# A nanobody at the surface of a Nocardia dehydrogenase

We begin with a 126-residue nanobody set against a putative dehydrogenase from Nocardia, possibly just one domain of it. None of these binders has been made or tested: the structures and the effects on binding are all predictions.

Our target: MRAQPTALEWVDWDGCAVDSELAMVRRLGRRLGYVVVSPPEESRLGPVELVRVLDVDAVIVPSPGHLHALTVDLLMHLVDVESV

Our starting binder: QVQLVESGGALVQPGGSLRLSCAASGFTVSSYTMRWYRQAPGKEREWVAAIRRHGREPTYEDSVKGRFTISRDDARNTVYLQMNSLKPEDTAVYYCAANVFYYDPSSGNYRNDEHWGQGTQVTVSS

In silico complex, binder last:
Amino acid sequence: MRAQPTALEWVDWDGCAVDSELAMVRRLGRRLGYVVVSPPEESRLGPVELVRVLDVDAVIVPSPGHLHALTVDLLMHLVDVESV
Amino acid sequence: QVQLVESGGALVQPGGSLRLSCAASGFTVSSYTMRWYRQAPGKEREWVAAIRRHGREPTYEDSVKGRFTISRDDARNTVYLQMNSLKPEDTAVYYCAANVFYYDPSSGNYRNDEHWGQGTQVTVSS
């Protein structure tokens, strides 16, 4: 049986509202049918590298501004990109 | 203009089958992940199935696995939900949806637009 699809949550680390943004991302992930996963605490990898390492099916962000446009373009060749 | 139109909902007896269709216009269904949802009266809308724009297998909510099959016909730009072994608890309005993530040159940024159909009623009753 195919396991349930996974989505990497990605938020700007400098934001004051990180907890509320993560809550919105996690709710969206559940609504879209994903199990949401976080970057490993020790990781310094960016989202393109993490997508490959974690083999997720999607990346979810609170808004498109959490990713540079070139990063979005690279991600969209690998996975779905979703935002709240 | 993006438009999604569901059809095929009907009244059926338990154990019966139905095939729902979602005709899309304004975008190509193979370019985006397409999803089916359902909403029973007084309940929250719930995800049912997804078919990916990448070559990964379709995914299903646990209660419909083995009974429902999502598929796509690129020539007709249409997504289907084949529903077999229907149960009374499958009674709901079924919705087709797409999240269209695209670059907007007028704003210079990516946007995420969520599109829904109007829904089609499926009733499973003896």

Numbering runs sequentially along each chain, with no antibody scheme. In CDR1, Thr33 and Arg35 meet the target's Asp80 and Glu82, while framework Tyr37 and Trp47 lie against its Arg31 to Gly33 stretch. CDR2 offers arginines 52, 53 and 56 to the target's aspartates. In CDR3, Phe101 and Tyr110 cover a hydrophobic patch around target Val72 and Met76.

We compare each mutant with the incumbent, the best design so far.

## The charged contacts

First, binder Glu57 goes to His and Asn99 to Tyr. Bearing these mutations, the binder is predicted to bind less strongly. Glu57 normally forms a salt bridge with target Arg2, and Asn99 a hydrogen bond with target Glu82. The mutant cannot be placed reliably, and either change could be responsible.

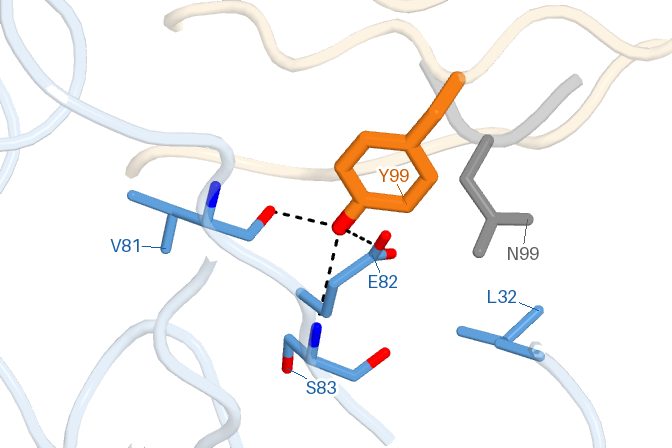
Asn99 to Tyr near target Leu32 and Glu82, with the old side chain gray, the new one orange and target residues blue. These views use one predicted model apiece and draw its polar contacts as dashes; a bond that most other predictions lack is treated as absent in the text.

Now take Arg53 to Ser with Arg56 to Ser. This mutant is expected to engage the target less strongly than the incumbent. Arg53 pairs with target Asp80 and hydrogen-bonds to the backbone of Met76 and Val79; Arg56 pairs with target Asp55 and Asp57. No dependable pose emerges, plausibly because serine has neither the reach nor the charge.

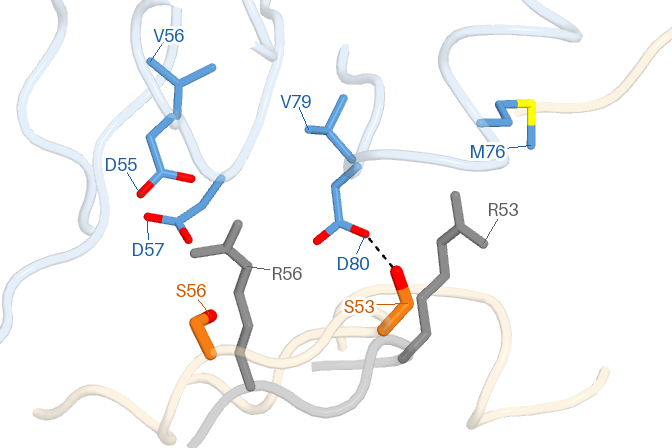
Arg53 to Ser and Arg56 to Ser, with target Asp55, Asp57 and Asp80.

Next come Arg56 to Tyr and Asn99 to Leu, together predicted to reduce affinity. Tyrosine cannot make Arg56's salt bridges, and leucine's side chain cannot hydrogen-bond to target Glu82. With the mutant's placement uncertain, either explanation remains an inference.

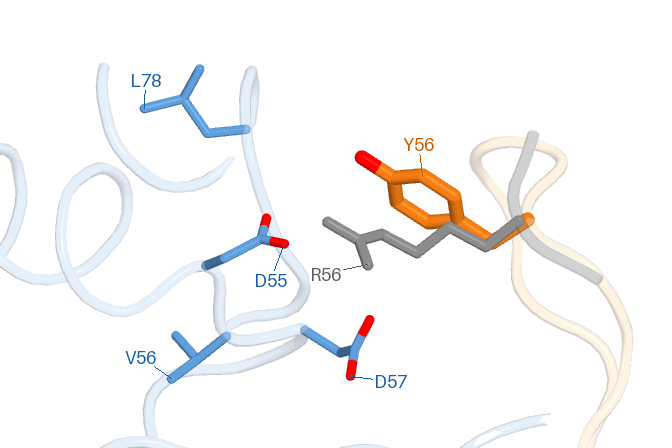
Arg56 to Tyr beside target Asp55 and Asp57.

## Along the target's C-terminal stretch

For His54 to Val, the computed effect on binding is about nil. Histidine rests against target Leu78 and Val79, whereas valine keeps no lasting contact, so the ring's packing seems dispensable.

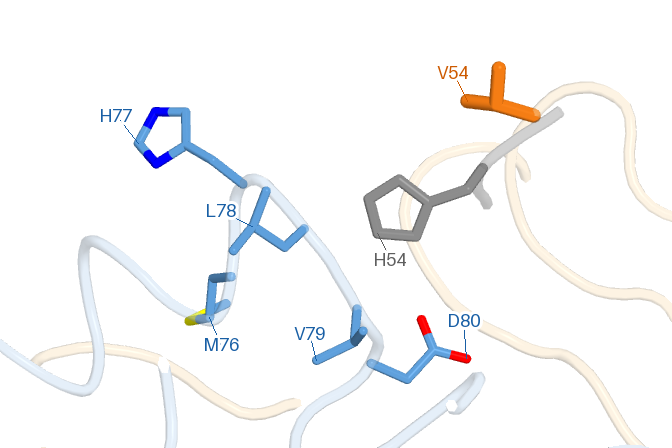
His54 to Val near target Leu78 and Val79.

Relative to the incumbent, Asn112 to Gln makes the modelled interaction neither clearly stronger nor weaker. Both amides hydrogen-bond to the backbone of target Ser83. The longer glutamine also leans on that serine, to no evident benefit.

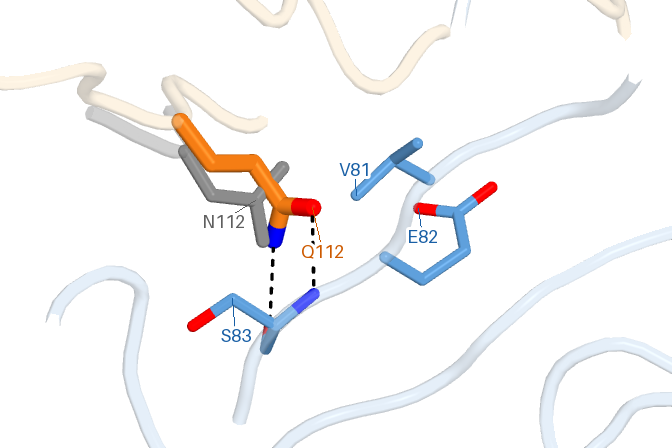
Asn112 to Gln beside target Ser83.

On this prediction, His54 to Asn would leave binding much the same. Asparagine only grazes target Leu78, and again giving up histidine's packing costs little. The starting design is still our incumbent.

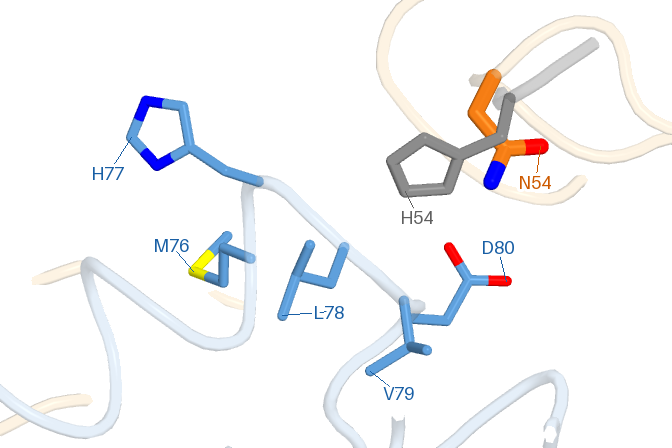
His54 to Asn near target Leu78 and Val79.

With His54 to Ile, the binder is predicted to bind more strongly, and this becomes the incumbent. Yet isoleucine merely brushes target Met76, Leu78 and Val79, and the binder's Arg56 and Glu57 lose some packing. The contacts don't explain the gain, and valine's result suggests that hydrophobicity alone isn't enough.

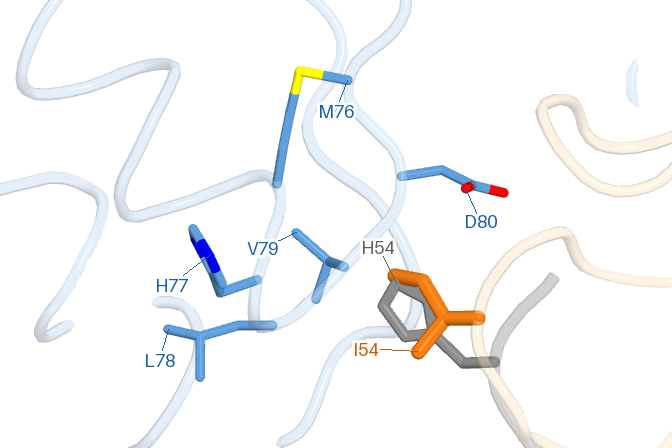
His54 to Ile among target Met76, Leu78 and Val79.

## CDR2 and the hydrophobic patch

Now Ile54 goes back to His, and Phe101 to Leu. The mutant is computed to engage the target less strongly than the incumbent. His54 recovers its packing and bonds to the backbone of target Val79. Leu101 keeps target Met76 and Val81 but trades Val72 for Pro64, while binder Tyr103 and Tyr110 gain contacts. Undoing the previous mutation may be explanation enough, so we cannot single out leucine.

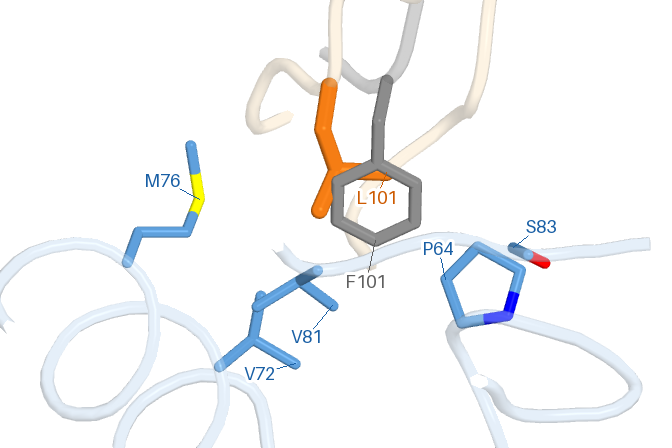
Phe101 to Leu against target Pro64, Val72, Met76 and Val81.

Arg52 to His with Gly55 to Arg is predicted to enhance affinity, and we carry both forward. Position 52 gives up its salt bridge to target Asp57, and the histidine sits lightly by target Tyr34 and Asp80. Arg55 takes over that bridge, where glycine had no stable contact. The charge may be better placed there, though the two mutations are not separated.

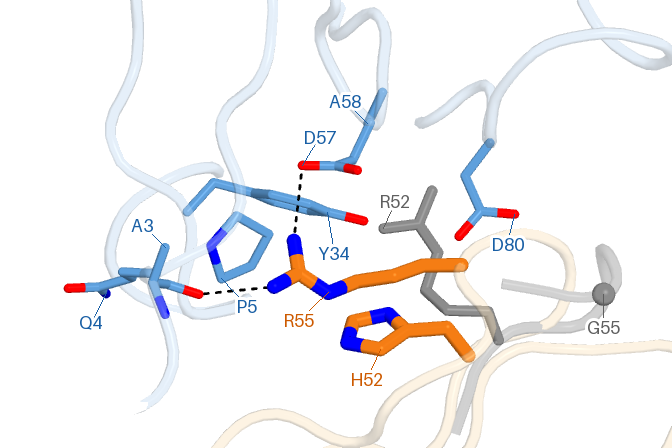
Arg52 to His and Gly55 to Arg, with target Tyr34, Asp57 and Asp80.

For Thr59 to Leu with Phe101 to Leu, the predicted effect on binding is strongly unfavorable. In the incumbent, Thr59 rests on target Pro5, and Phe101 spans target Val72, Met76, Val81 and Ser83. The mutant finds no convincing pose. Leu101 has now appeared in two losing pairs, which hints that the broad ring matters.

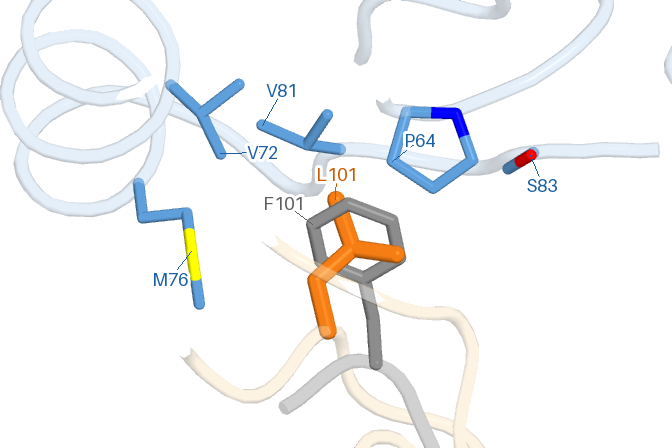
Phe101 to Leu near target Val72, Met76, Val81 and Ser83.

Against the incumbent, Arg53 to Trp with Asn112 to Arg makes the computed interaction far weaker. We have no trustworthy structure to inspect. Tryptophan cannot reproduce Arg53's salt bridge to target Asp80, however, and Arg112 may disturb the backbone bond to target Ser83.

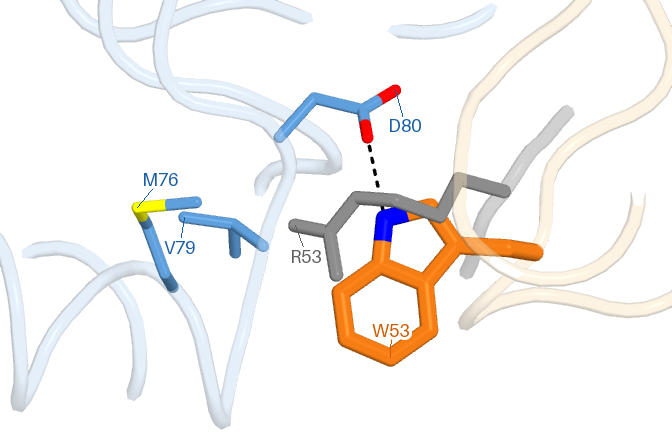
Arg53 to Trp beside target Met76, Val79 and Asp80.

## CDR3 and the surface around target Asp80

By prediction, Arg111 to Lys would make binding little different, so the incumbent stays. Arginine has no persistent contact here, and lysine just reaches target Pro64. Binder Phe101 gains packing against that proline, while it and Asn112 lose packing against target Ser83.

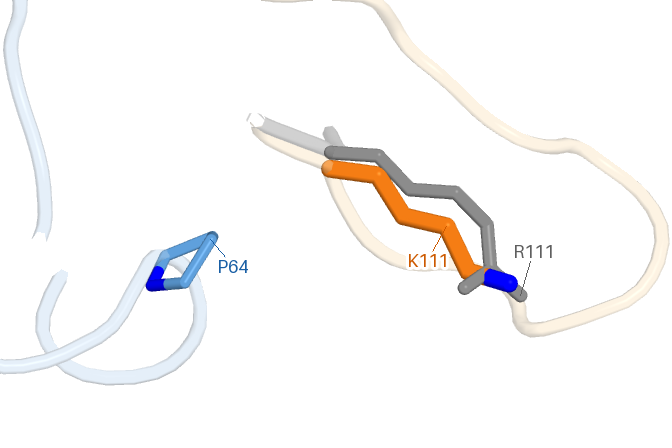
Arg111 to Lys near target Pro64.

Carrying Asn99 to Thr and Tyr110 to Phe, the binder is expected to bind more strongly, and both are kept. Asn99 by now only skims the target, and threonine likewise makes slight contact with its Glu82. Phe110 adds target Ala69 to the existing Val72 contact, while binder Ile54 and Arg55 gain contacts with target His77 and Asp55, respectively. Dropping the ring's hydroxyl may suit this nonpolar surface, but the credit belongs to the pair.

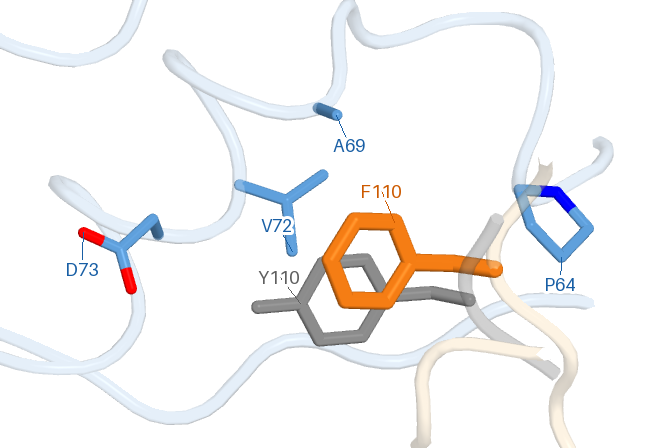
Tyr110 to Phe against target Ala69 and Val72.

The mutant with Arg53 to Lys and Asn112 to Leu is modelled as engaging the target far less strongly than the incumbent. Its placement is unresolved. Lysine keeps the charge, but probably cannot hold target Asp80 and the Met76 and Val79 backbone at once, as arginine's forked head does. Leucine, meanwhile, lacks the amide that bonds to target Ser83.

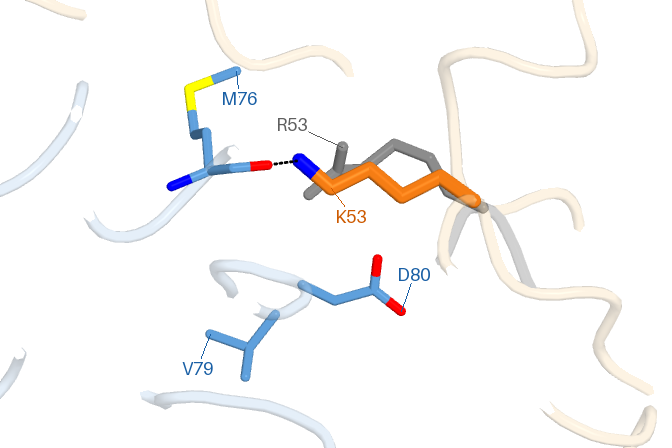
Arg53 to Lys beside target Met76, Val79 and Asp80.

Val100 to Gly with Arg111 to Lys comes out as affinity-enhancing in the prediction, and becomes the incumbent. Glycine lightly meets target Val81 and Glu82, where valine had no consistent contact; position 111 still grazes target Pro64. Binder Phe101 now packs against target Glu82, and Phe110 against target Asp73 and Met76, although Arg55 loses some packing. Since Lys111 alone was neutral on an earlier incumbent, glycine is the likelier cause, perhaps by letting the loop settle.

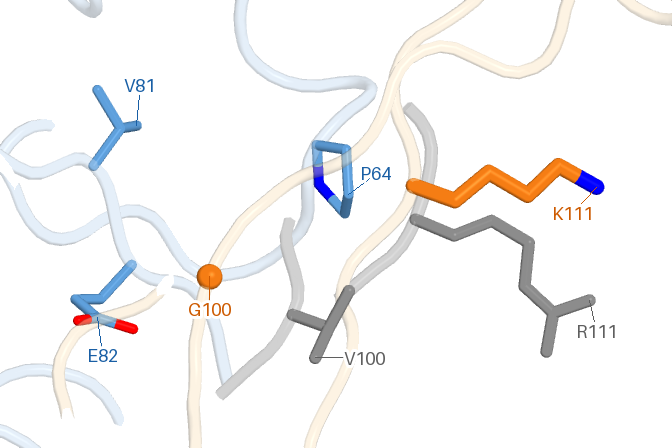
Val100 to Gly and Arg111 to Lys, with target Pro64, Val81 and Glu82.

For Arg53 to Trp with Glu114 to Asp, the expected effect on binding is very unfavorable. Tryptophan again removes the charge facing target Asp80, and the shorter aspartate may struggle to keep Glu114's salt bridge to target Arg31. No reliable pose is available to check either idea.

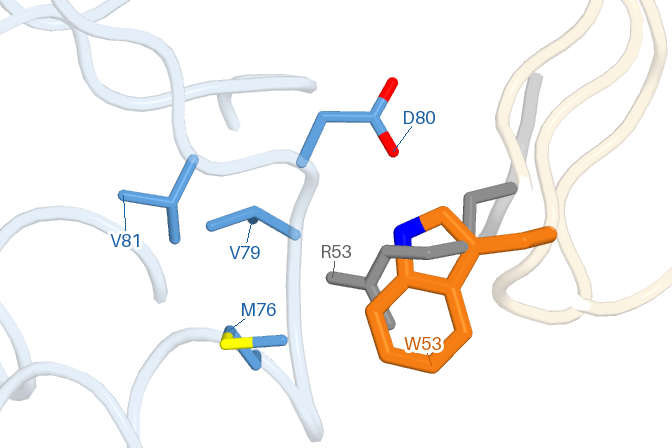
Arg53 to Trp near target Met76, Val79, Asp80 and Val81.

Compared with the incumbent, Thr99 to Glu with Phe101 to Tyr makes the predicted interaction much weaker. Position 99 exchanges a hydrogen bond to target Glu82 for a salt bridge to target Arg31. Tyr101 keeps much of the ring's packing and adds a backbone bond to target Val81, while His52 bonds to target Asp80.

But binder Arg35 and Tyr37 lose their bonds to the target's backbone, and Arg55 loses its bridge to target Asp57. The new contacts may come at the price of shifting the wider interface.

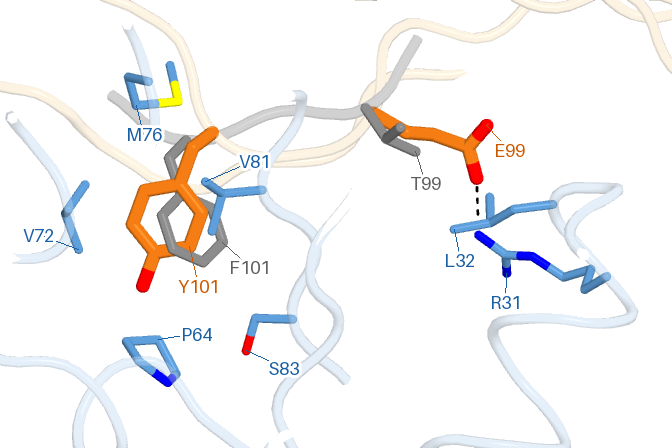
Thr99 to Glu and Phe101 to Tyr, with target Arg31, Met76 and Val81.

On this prediction, His52 to Val would make binding far weaker. The incumbent's histidine now lies against target Tyr34, and with valine the binder cannot be placed with confidence. Arginine and histidine both support a pose, so a short, branched, nonpolar side chain may be a poor fit here.

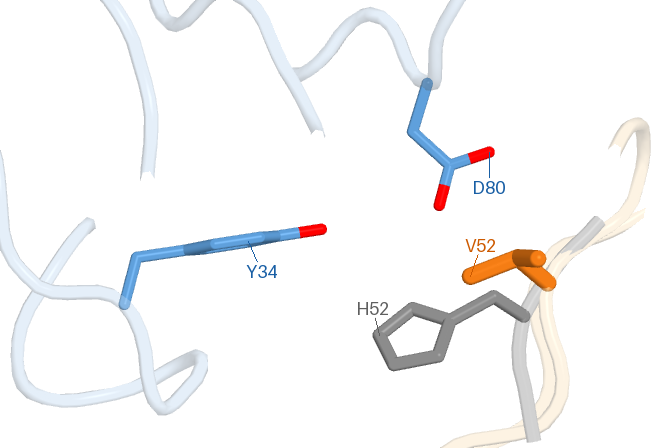
His52 to Val beside target Tyr34 and Asp80.

## The whole interface

The best design overall carries Arg52 to His, His54 to Ile, Gly55 to Arg, Asn99 to Thr, Val100 to Gly, Tyr110 to Phe and Arg111 to Lys. It is predicted to be far better than the start, and its interface is modelled with confidence.

Its sequence: QVQLVESGGALVQPGGSLRLSCAASGFTVSSYTMRWYRQAPGKEREWVAAIHRIRREPTYEDSVKGRFTISRDDARNTVYLQMNSLKPEDTAVYYCAATGFYYDPSSGNFKNDEHWGQGTQVTVSS

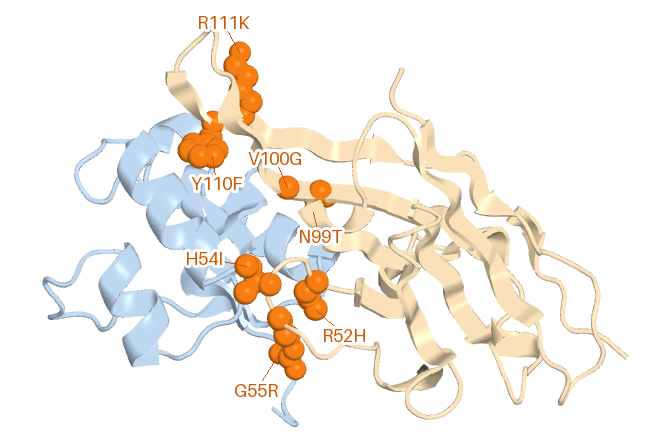
The final complex, with the target pale blue, the binder pale orange and side chains that differ from the start as orange spheres.

So what does this target want? The predictions favor arginines facing its acids: binder Arg35 at Glu82, Arg53 at Asp80 and the nearby backbone, and Arg55 at Asp57. They favor phenylalanines at binder positions 101 and 110 over the hydrophobic patch, His52 against target Tyr34, and Ile54 by target Val79. In CDR3, they lean toward a small polar residue at 99, glycine at 100 and an amide at 112. Binder Thr33, Tyr37, Trp47, Thr59 and Glu114 keep their supporting contacts.

The predictions argue against valine at 52. They also discourage replacing Arg53, even with lysine, replacing Phe101, or putting a large or acidic side chain at 99, although those warnings all come from paired mutations.